Scientist: The target is the bacterial ribonuclease VapC, with this sequence: MNYLLDTNACIALINGKPISVRHRFQKAIEAGAQVNASTVAVFELWYGVEKSEQKEANTNRLQTFLAGPITLISFEEEDAKTAGAIRAVLEKAGRPIGAYDLLLAGQAVRHNVTLVTANSKEFSRVKRLVWEDWAKS

The starting design is an 88-residue minibinder: MSREELERKLRELEKLERSLKVYMELKRRFEAGEISEEDAWFVMSGSMIWIIRRAQELLGRPISDDERPEEVEEILRRAIEDVRRLLQ

The predicted pose of the binder on its target:
């Protein structure tokens, strides 16, 4: 089983809170799963570092995370096509999700991987998306 | 192997080499008491097993699960040199 972390799952791994996210990550790595992070999430993480009062410490933590046992995946044209289709369906249904969450959903569906997210209410609206909440043990 | 496939392989090997260097430095700092367990979670997450397993996949050769980090570093360095040579 391969995974894509949403931005909040990345933050939870970096901070170790809730600890269940680190436990599930370790289980996934031990099982030989590929755990991915999107350059979209990486953009959000660097924005958070730049706004923080502890820039040097947070830079070090983010760089350690990026050097970790994760695979970075770029947002590509096929992801954009998938994300666009998802957006159109959700807007027609009157149930939009956040712009960056939409891009991650597109990547997860296109790559046929499980999205790791605690935001079950929004992502449950996306057909063909498989997701898991690692904050729940 | 196409040039594009070699370039992808090189990027993946370089990522593994960086991961290993970070692992070795964090482990040194943790053992020296310079960083907390919370900040050394990388070392506690099974990173060496992940690096070894991924290196085996990329290189198509077995590497012992308990191989020393210094030996894995040498294996990656030689592999990176080999791929760079093929890309010239």
């Amino acid at each position: 089983m391969n995974y894509l972390l949403d931005t909040n799952a990345c933050i939870a791994l970096i901070n170790g809170k809730p600890i269940s996210v680190r436990h599930r990550f370790q289980k996934a790595i031990e099982a030989g799963a590929q755990v991915n992070a999107s350059t979209v999430a990486v953009f959000e993480l660097w924005y958070g570092v730049e706004k923080s009062e502890q820039k040097e410490a947070n830079t070090n933590r983010l760089q350690t995370f990026l050097a970790g046992p994760i695979t970075l995946i770029s947002f590509e044209e096929e992801d954009a096509k998938t994300a666009g289709a998802i957006r159109a369906v959700l807007e027609k249904a009157g149930r939009p999700i956040g712009a960056y969450d939409l891009l991650l959903a597109g990547q997860a569906v296109r790559h046929n991987v499980t999205l790791v997210t605690a935001n079950s209410k929004e992502f449950s609206r996306v057909k063909r998306l498989v997701w898991e909440d690692w904050a729940k043990s | 192997m196409s040039r594009e496939e070699l370039e992808r392989k090189l990027r993946e090997l370089e990522k593994l080499e960086r991961s290993l260097k970070v692992y070795m430095e964090l482990k040194r700092r943790f053992e020296a008491g310079e960083i907390s367990e919370e900040d050394a979670w990388f070392v506690m997450s099974g990173s060496m097993i992940w690096i070894i397993r991924r290196a085996q996949e990329l290189l198509g050769r077995p590497i012992s699960d308990d191989e020393r980090p210094e030996e894995v570093e040498e294996i990656l360095r030689r592999a990176i040199e080999d791929v760079r040579r093929l890309l010239q």

Where do they meet?

Colleague: All structures and outcomes here are computed, with nothing measured in a lab. The site spans target helices and a neighbouring loop. On the binder's first helix, Ser19 hydrogen-bonds to the backbone of target Ala67, and Val22 rests against that same alanine. On its second helix, Trp41 lies against target Arg22 and Phe25, and Phe42 against target Thr64, Ala67, Gly68 and Pro69. Trp50, on its third helix, meets target Ile29 and Pro69.

Scientist: With that as the working design, what do Leu26Lys, Trp41Phe and Met44Arg do in the first round?

Colleague: Computed binding stays about the same, so the replacements are not kept. Binder Lys26, on the first helix, settles against target Thr64, which leucine only grazed. Binder Phe41 keeps the tryptophan's partners and adds target Leu13, while binder Arg44 makes a backbone hydrogen bond with target Gln26. Extra contacts alone need not improve a design.

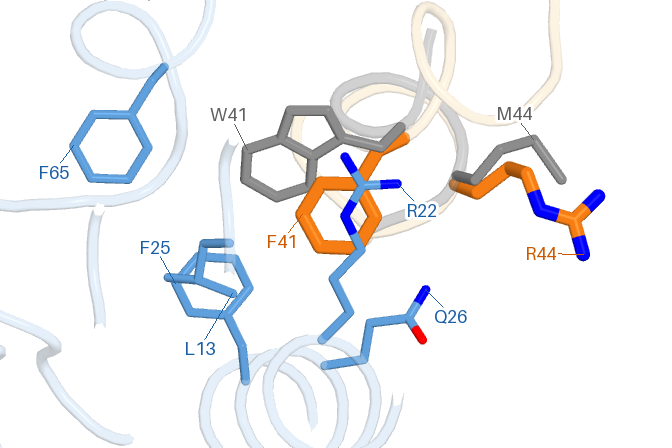
Trp41Phe and Met44Arg, with old side chains in gray, new ones in orange, and target residues including Leu13, Arg22, Phe25 and Gln26 in blue. In every panel, a dashed line is a polar contact in that particular model; the text goes by what most predictions agree on, which may be fewer bonds.

Scientist: What about Met44Leu alone?

Colleague: It is predicted to boost binding and enters the working design. This second-helix methionine only brushed target Gln26, and leucine has no stable target contact. However, binder Ile49 now meets target Ile29, so the benefit may be indirect, perhaps through how the binder's helices settle.

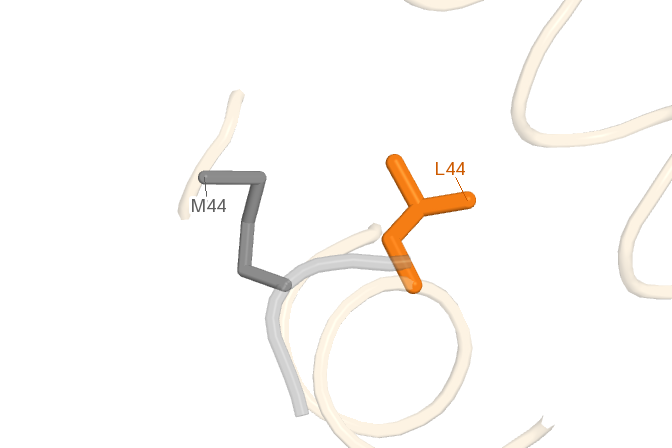
Met44Leu, with no target residue near enough to be drawn.

Scientist: How do Phe42Val, Ile49Ala and Arg53Glu fare?

Colleague: Computed binding goes down sharply, and they are dropped. Binder Val42 keeps target Leu13, Phe25 and Phe65, but loses the ring's reach to target Gly68, Pro69 and Ile70. On the binder's third helix, Ala49 loses target Ile29, and Glu53 gives up hydrogen bonds to the backbone of target Ile29 and Glu30. All three side chains get shorter, and any could contribute.

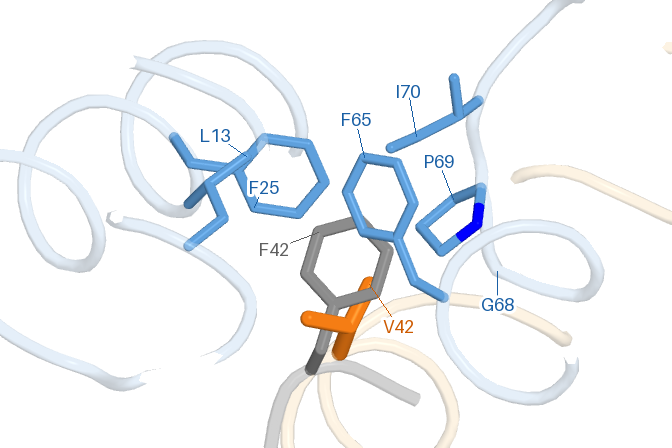
Phe42Val among target Leu13, Phe25, Phe65, Gly68, Pro69 and Ile70.

Scientist: And Arg18Trp, Lys21Arg and Val43Gln?

Colleague: That variant is more likely to bind, by the model, and becomes the working design. On the binder's first helix, Trp18 lies against target Leu66 and Ala67, where arginine had no lasting contact. Binder position 21 has none before or after. Binder Gln43 trades valine's packing against target Thr64 for a hydrogen bond to its backbone. Binder Phe42 also gains target Ile14 while leaving target residues 68 to 70. The broad ring and the new hydrogen bond are both plausible contributors.

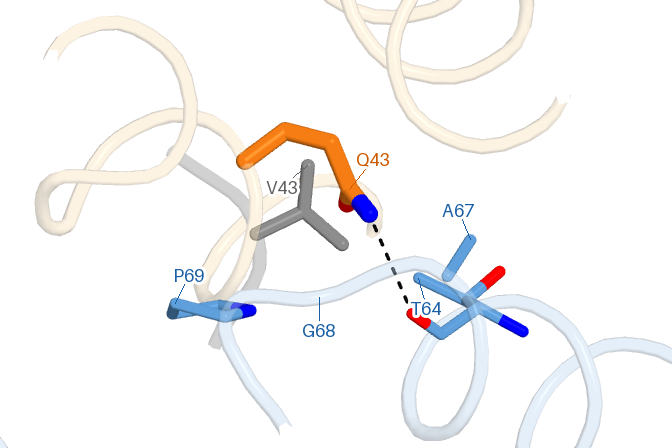
Val43Gln beside target Thr64, Ala67, Gly68 and Pro69.

Scientist: What happens with Lys15Arg, Leu26Lys and Trp41Phe?

Colleague: Computed binding goes up greatly, and all three join the working design. Arg15, on the binder's first helix, keeps lysine's hydrogen bond to the backbone of target Leu66 and adds packing against target Leu72. Binder Lys26 closes in on target Thr64, and binder Phe41 touches target Gln26 as well as Arg22 and Phe25. The latter two replacements brought no gain in the first round, but the surrounding residues differed, so Arg15 cannot take sole credit.

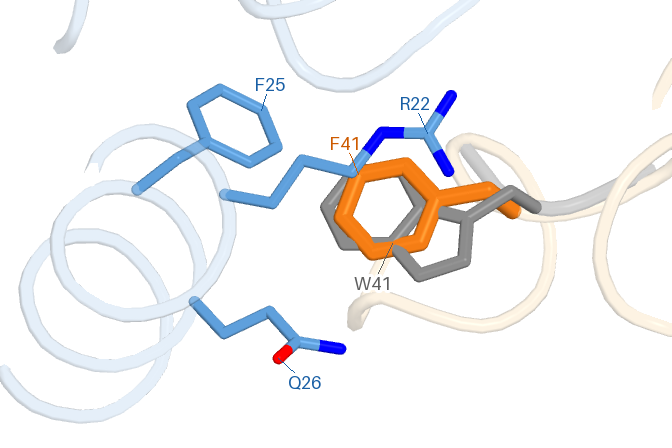
Trp41Phe beside target Arg22, Phe25 and Gln26.

Scientist: What follows from Phe42His, Gln43Leu and Gly46Leu?

Colleague: The variant is predicted to bind far worse and is set aside. Binder Phe42 sat among target Leu13, Ile14, Phe25, Thr64 and Phe65, a largely hydrophobic patch, whereas the more polar histidine just skims target Arg22. Binder Leu43 lacks glutamine's amide, and the hydrogen bond to target Thr64 goes. Leu46, in a binder loop, gains target Phe25, Gln26 and Pro69, evidently without compensating.

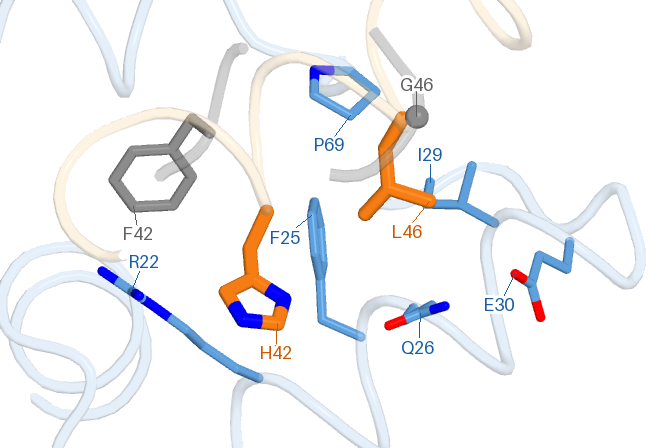
Phe42His and Gly46Leu near target Arg22, Phe25, Gln26 and Pro69, with the old binder laid onto the new pose.

Scientist: How about Arg15Phe, Val22Ile and Phe41Met?

Colleague: They are predicted to diminish binding severely, so the working design stands. The binder adopts a different pose. Its residue 15 leaves target Leu66 and Leu72 for target Ile14, Arg22, Arg61, Thr64 and Phe65. Its residue 22 moves from target Ala67 to target Phe25, Gly68 and Pro69, and its Met41 finds no consistent partner. The new ring may compete for the patch that binder Phe42 occupied.

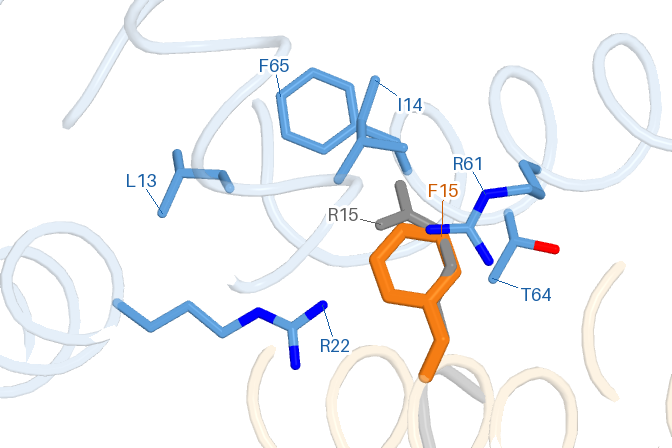
Arg15Phe near target Ile14, Arg22, Arg61, Thr64 and Phe65, with the old binder overlaid on the new pose.

Scientist: What does Phe42Asp do by itself?

Colleague: It makes the design far less likely to bind, by the model, and is not kept. Aspartate holds none of the ring's contacts, and the pose shifts, breaking the salt bridge between binder Glu38 and target Arg22. Burying a charge among hydrophobic side chains is costly, and this single replacement suggests that the binder's Phe42 anchors the interface.

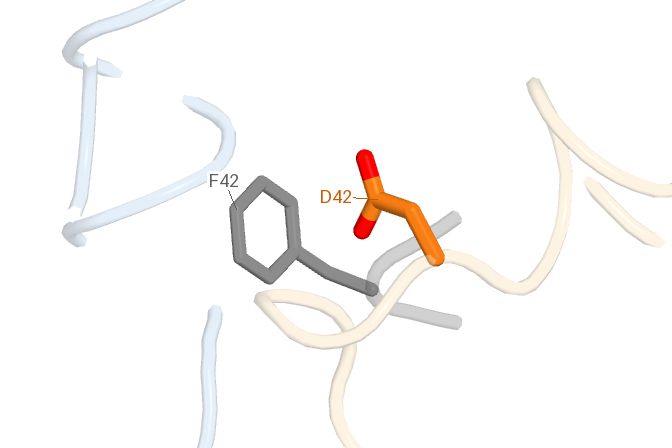
Phe42Asp, with the old binder laid onto the new pose and no target residue near enough to be drawn.

Scientist: And a round with Ser19Ile, Gly46Val and Trp50Val?

Colleague: Computed binding goes down, and the working design is unchanged. Binder Ile19 still touches target Ala67 but has no hydroxyl to bond with its backbone. Binder Val50 loses the tryptophan's contacts with target Pro69 and Ile70. Binder Val46 picks up target Gly68, and new hydrogen bonds form elsewhere, but the losses seem to outweigh them.

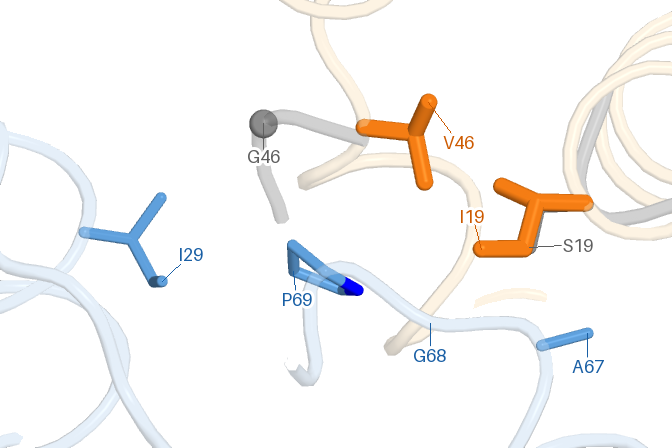
Ser19Ile and Gly46Val with target Ile29, Ala67, Gly68 and Pro69.

Scientist: What comes of Glu38Phe, Phe42Trp and Trp50Phe?

Colleague: This combination is predicted to bind much worse and is discarded. Binder Phe38 exchanges the salt bridge to target Arg22 for packing against target Ile14, Arg61, Thr64 and Phe65. Binder Trp42 loses target Leu13 and Ile14 and reaches target Gly68 and Pro69, while binder Phe50 keeps the tryptophan's partners. Two bulkier residues on the second helix may fit the patch poorly, though their effects cannot be separated.

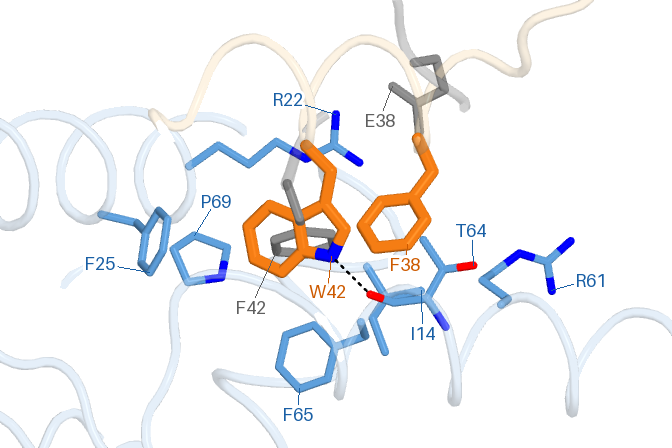
Phe42Trp and Glu38Phe among target Ile14, Arg22, Phe25, Arg61, Thr64, Phe65 and Pro69.

Scientist: What about Trp18Ile, Phe41Asp and Gln43Met?

Colleague: Computed binding falls steeply, and none is retained. Binder Ile18 loses the tryptophan's contacts with target Gln63, Leu66 and Ala67. Binder Asp41 leaves target Arg22 and Phe25 and only grazes target Gln26, while binder Met43 loses the hydrogen bond to target Thr64. The pose shifts too, so the cause may be shared.

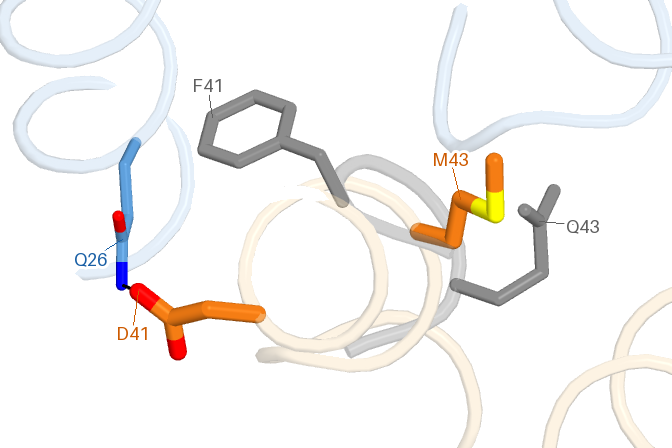
Phe41Asp and Gln43Met with target Gln26, the old binder superimposed on the new pose.

Scientist: How do Lys26Arg, Glu38Asp and Phe41Tyr compare?

Colleague: By the model, the variant is much less likely to bind, so it is left behind. Binder Arg26 still touches target Thr64, and binder Asp38 still pairs with target Arg22. Binder Tyr41 keeps target Arg22 and Phe25, loses target Gln26, and adds a hydrogen bond to that arginine's backbone. Such modest contact changes do not explain so large a drop.

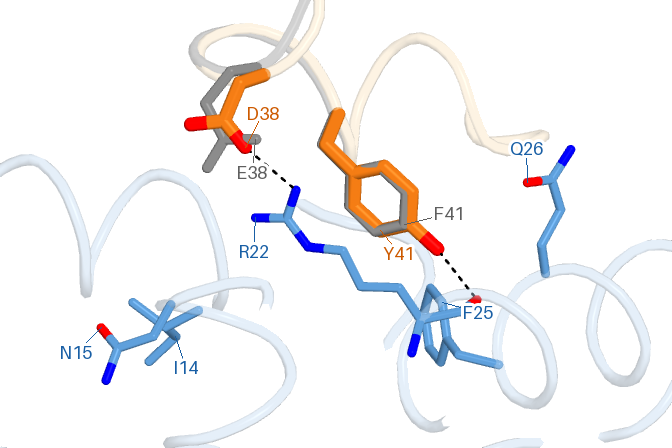
Phe41Tyr and Glu38Asp near target Ile14, Asn15, Arg22, Phe25 and Gln26.

Scientist: And Arg15Thr, Glu38Ala and Trp50Tyr?

Colleague: These are predicted to diminish binding greatly and are not adopted. Binder Thr15 no longer reaches target Leu66 or Leu72, binder Ala38 has no charge to pair with target Arg22, and binder Tyr50 keeps target Pro69 but loses target Ile70. Each helix gives something up, and the losses may add together.

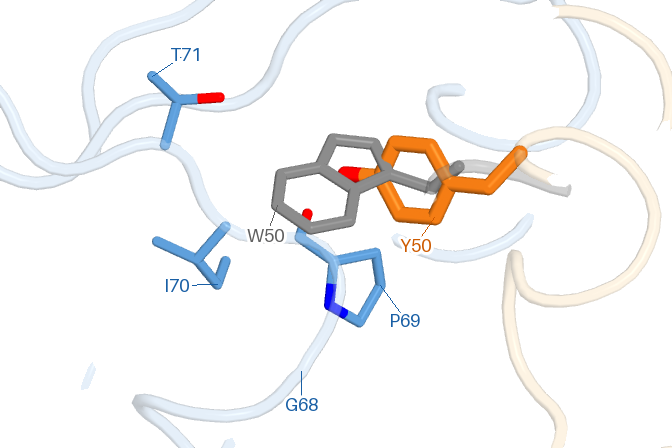
Trp50Tyr beside target Gly68, Pro69, Ile70 and Thr71.

Scientist: What is the effect of Trp18Glu, Glu38Asp and Gln43Val?

Colleague: Computed binding goes down a long way, leaving the working design in place. Binder Glu18 loses the ring's packing against target Gln63, Leu66 and Ala67, and binder Val43 loses the hydrogen bond to target Thr64. Binder Asp38 keeps the salt bridge to target Arg22, which points toward the other two replacements without clearing the shorter acid.

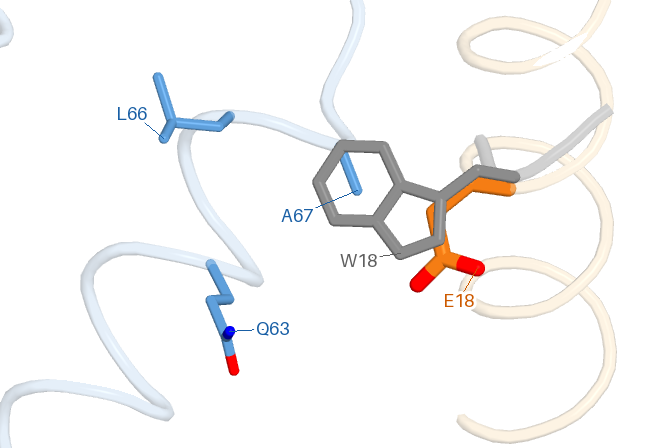
Trp18Glu beside target Gln63, Leu66 and Ala67.

Scientist: What do Val22Thr, Phe42Thr and Ser47Ile give?

Colleague: They give a design predicted to bind far worse, which is dropped. The model cannot place it reliably, so its contacts are unknown. Previously, binder Val22 met target Ala67, and binder Ser47 skimmed target Gly68 and Pro69. Removing the binder's Phe42 ring from the hydrophobic patch is a plausible cause, given Phe42Asp.

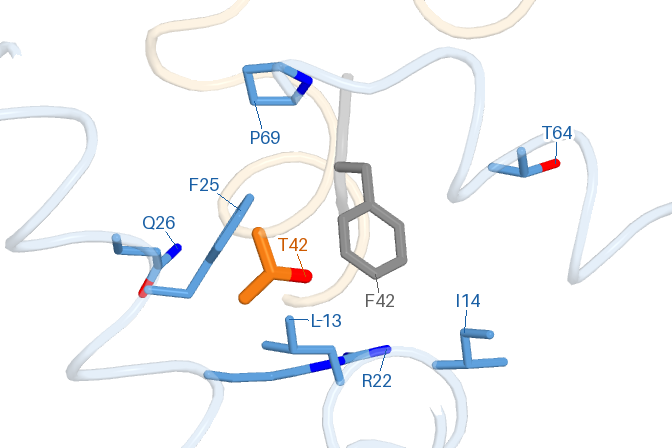
Phe42Thr with target Leu13, Ile14, Phe25 and Thr64, the variant laid onto the earlier design's pose.

Scientist: And Phe41Tyr on its own?

Colleague: It is predicted to diminish binding sharply, so phenylalanine stays. Binder Tyr41 keeps target Gln26 but loses target Arg22 and Phe25. The pose shifts, binder Glu38 loses its salt bridge, and binder Phe42 leaves target Ile14 and Thr64. The only addition is a hydroxyl, which this spot seems to accommodate poorly. That could also account for the earlier tyrosine variant, although its contacts differed.

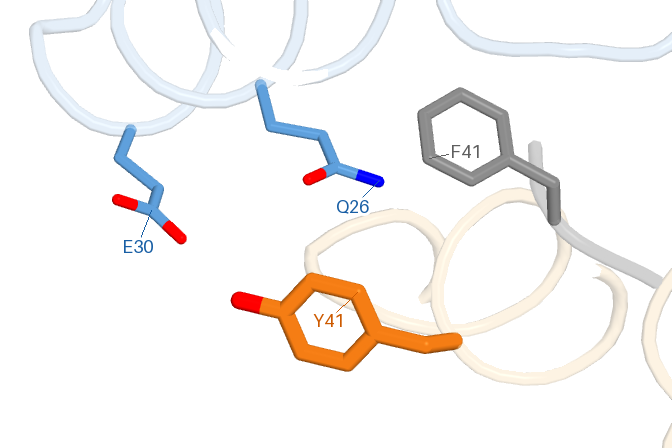
Phe41Tyr near target Gln26 and Glu30, with the old binder laid onto the new pose.

Scientist: How do Asp39Asn, Phe41Val and Ser47Ile turn out?

Colleague: The result is far less likely to bind, by the model, and is not carried forward. Binder Val41 merely brushes target Gln26, losing target Arg22 and Phe25. Binder Asn39 trades a faint contact with target Thr64 for one with target Arg22, and binder Ile47 settles against target Pro69. The pose shifts with losses like those of Phe41Tyr, hinting that the binder's Phe41 helps hold its second helix in place.

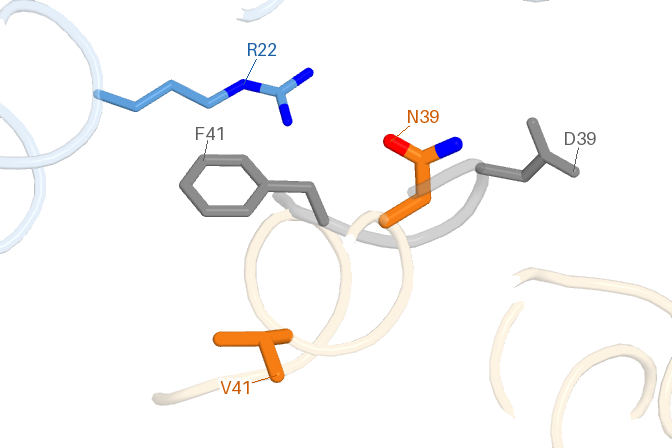
Phe41Val and Asp39Asn with target Arg22, the old binder overlaid on the new pose.

Scientist: Which design is best overall?

Colleague: It is the working design from the fifth round, carrying Lys15Arg, Arg18Trp, Lys21Arg, Leu26Lys, Trp41Phe, Val43Gln and Met44Leu. It is predicted to bind far better than the start, with a confidently modelled interface.

Its sequence is: MSREELERKLRELERLEWSLRVYMEKKRRFEAGEISEEDAFFQLSGSMIWIIRRAQELLGRPISDDERPEEVEEILRRAIEDVRRLLQ

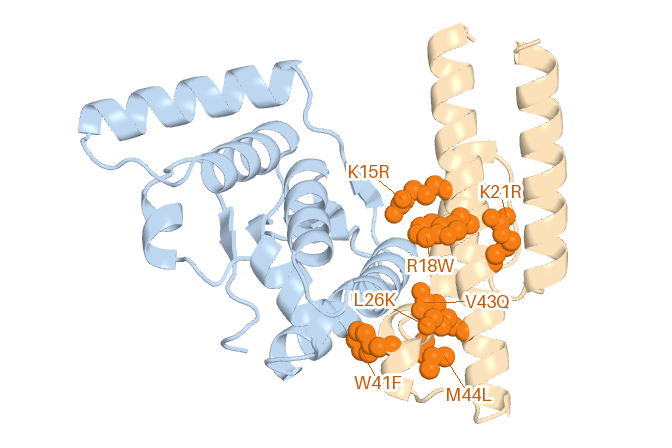
The final complex, with the target in pale blue, the binder in pale orange, and side chains that differ from the start as orange spheres.

Scientist: So what does this target want from a binder?

Colleague: The predictions favor adjacent phenylalanines on the binder's second helix, each supported by a single-replacement round. Binder Phe42 fills the patch of target Leu13, Ile14, Phe25, Thr64 and Phe65, while binder Phe41 lies against target Arg22, Phe25 and Gln26.

The surrounding preferences are less certain, because those replacements came in groups. The predictions favor broad rings at binder positions 18 and 50, with Trp18 over target Gln63, Leu66 and Ala67, and Trp50 over target Pro69 and Ile70. They also favor hydrogen-bond donors facing the target's backbone: binder Arg15, Ser19 and Gln43 engage target Leu66, Ala67 and Thr64, respectively. An acid, binder Glu38, pairs with target Arg22. Leucine is favored over methionine at binder position 44, apparently indirectly.

The changes to avoid are charged, polar or smaller side chains at binder positions 41 and 42, even tyrosine at 41. Extra bulk at binder positions 38, 46 and 47 appears only in variants with lower computed binding, so new contacts there are no reason to disturb the two central rings.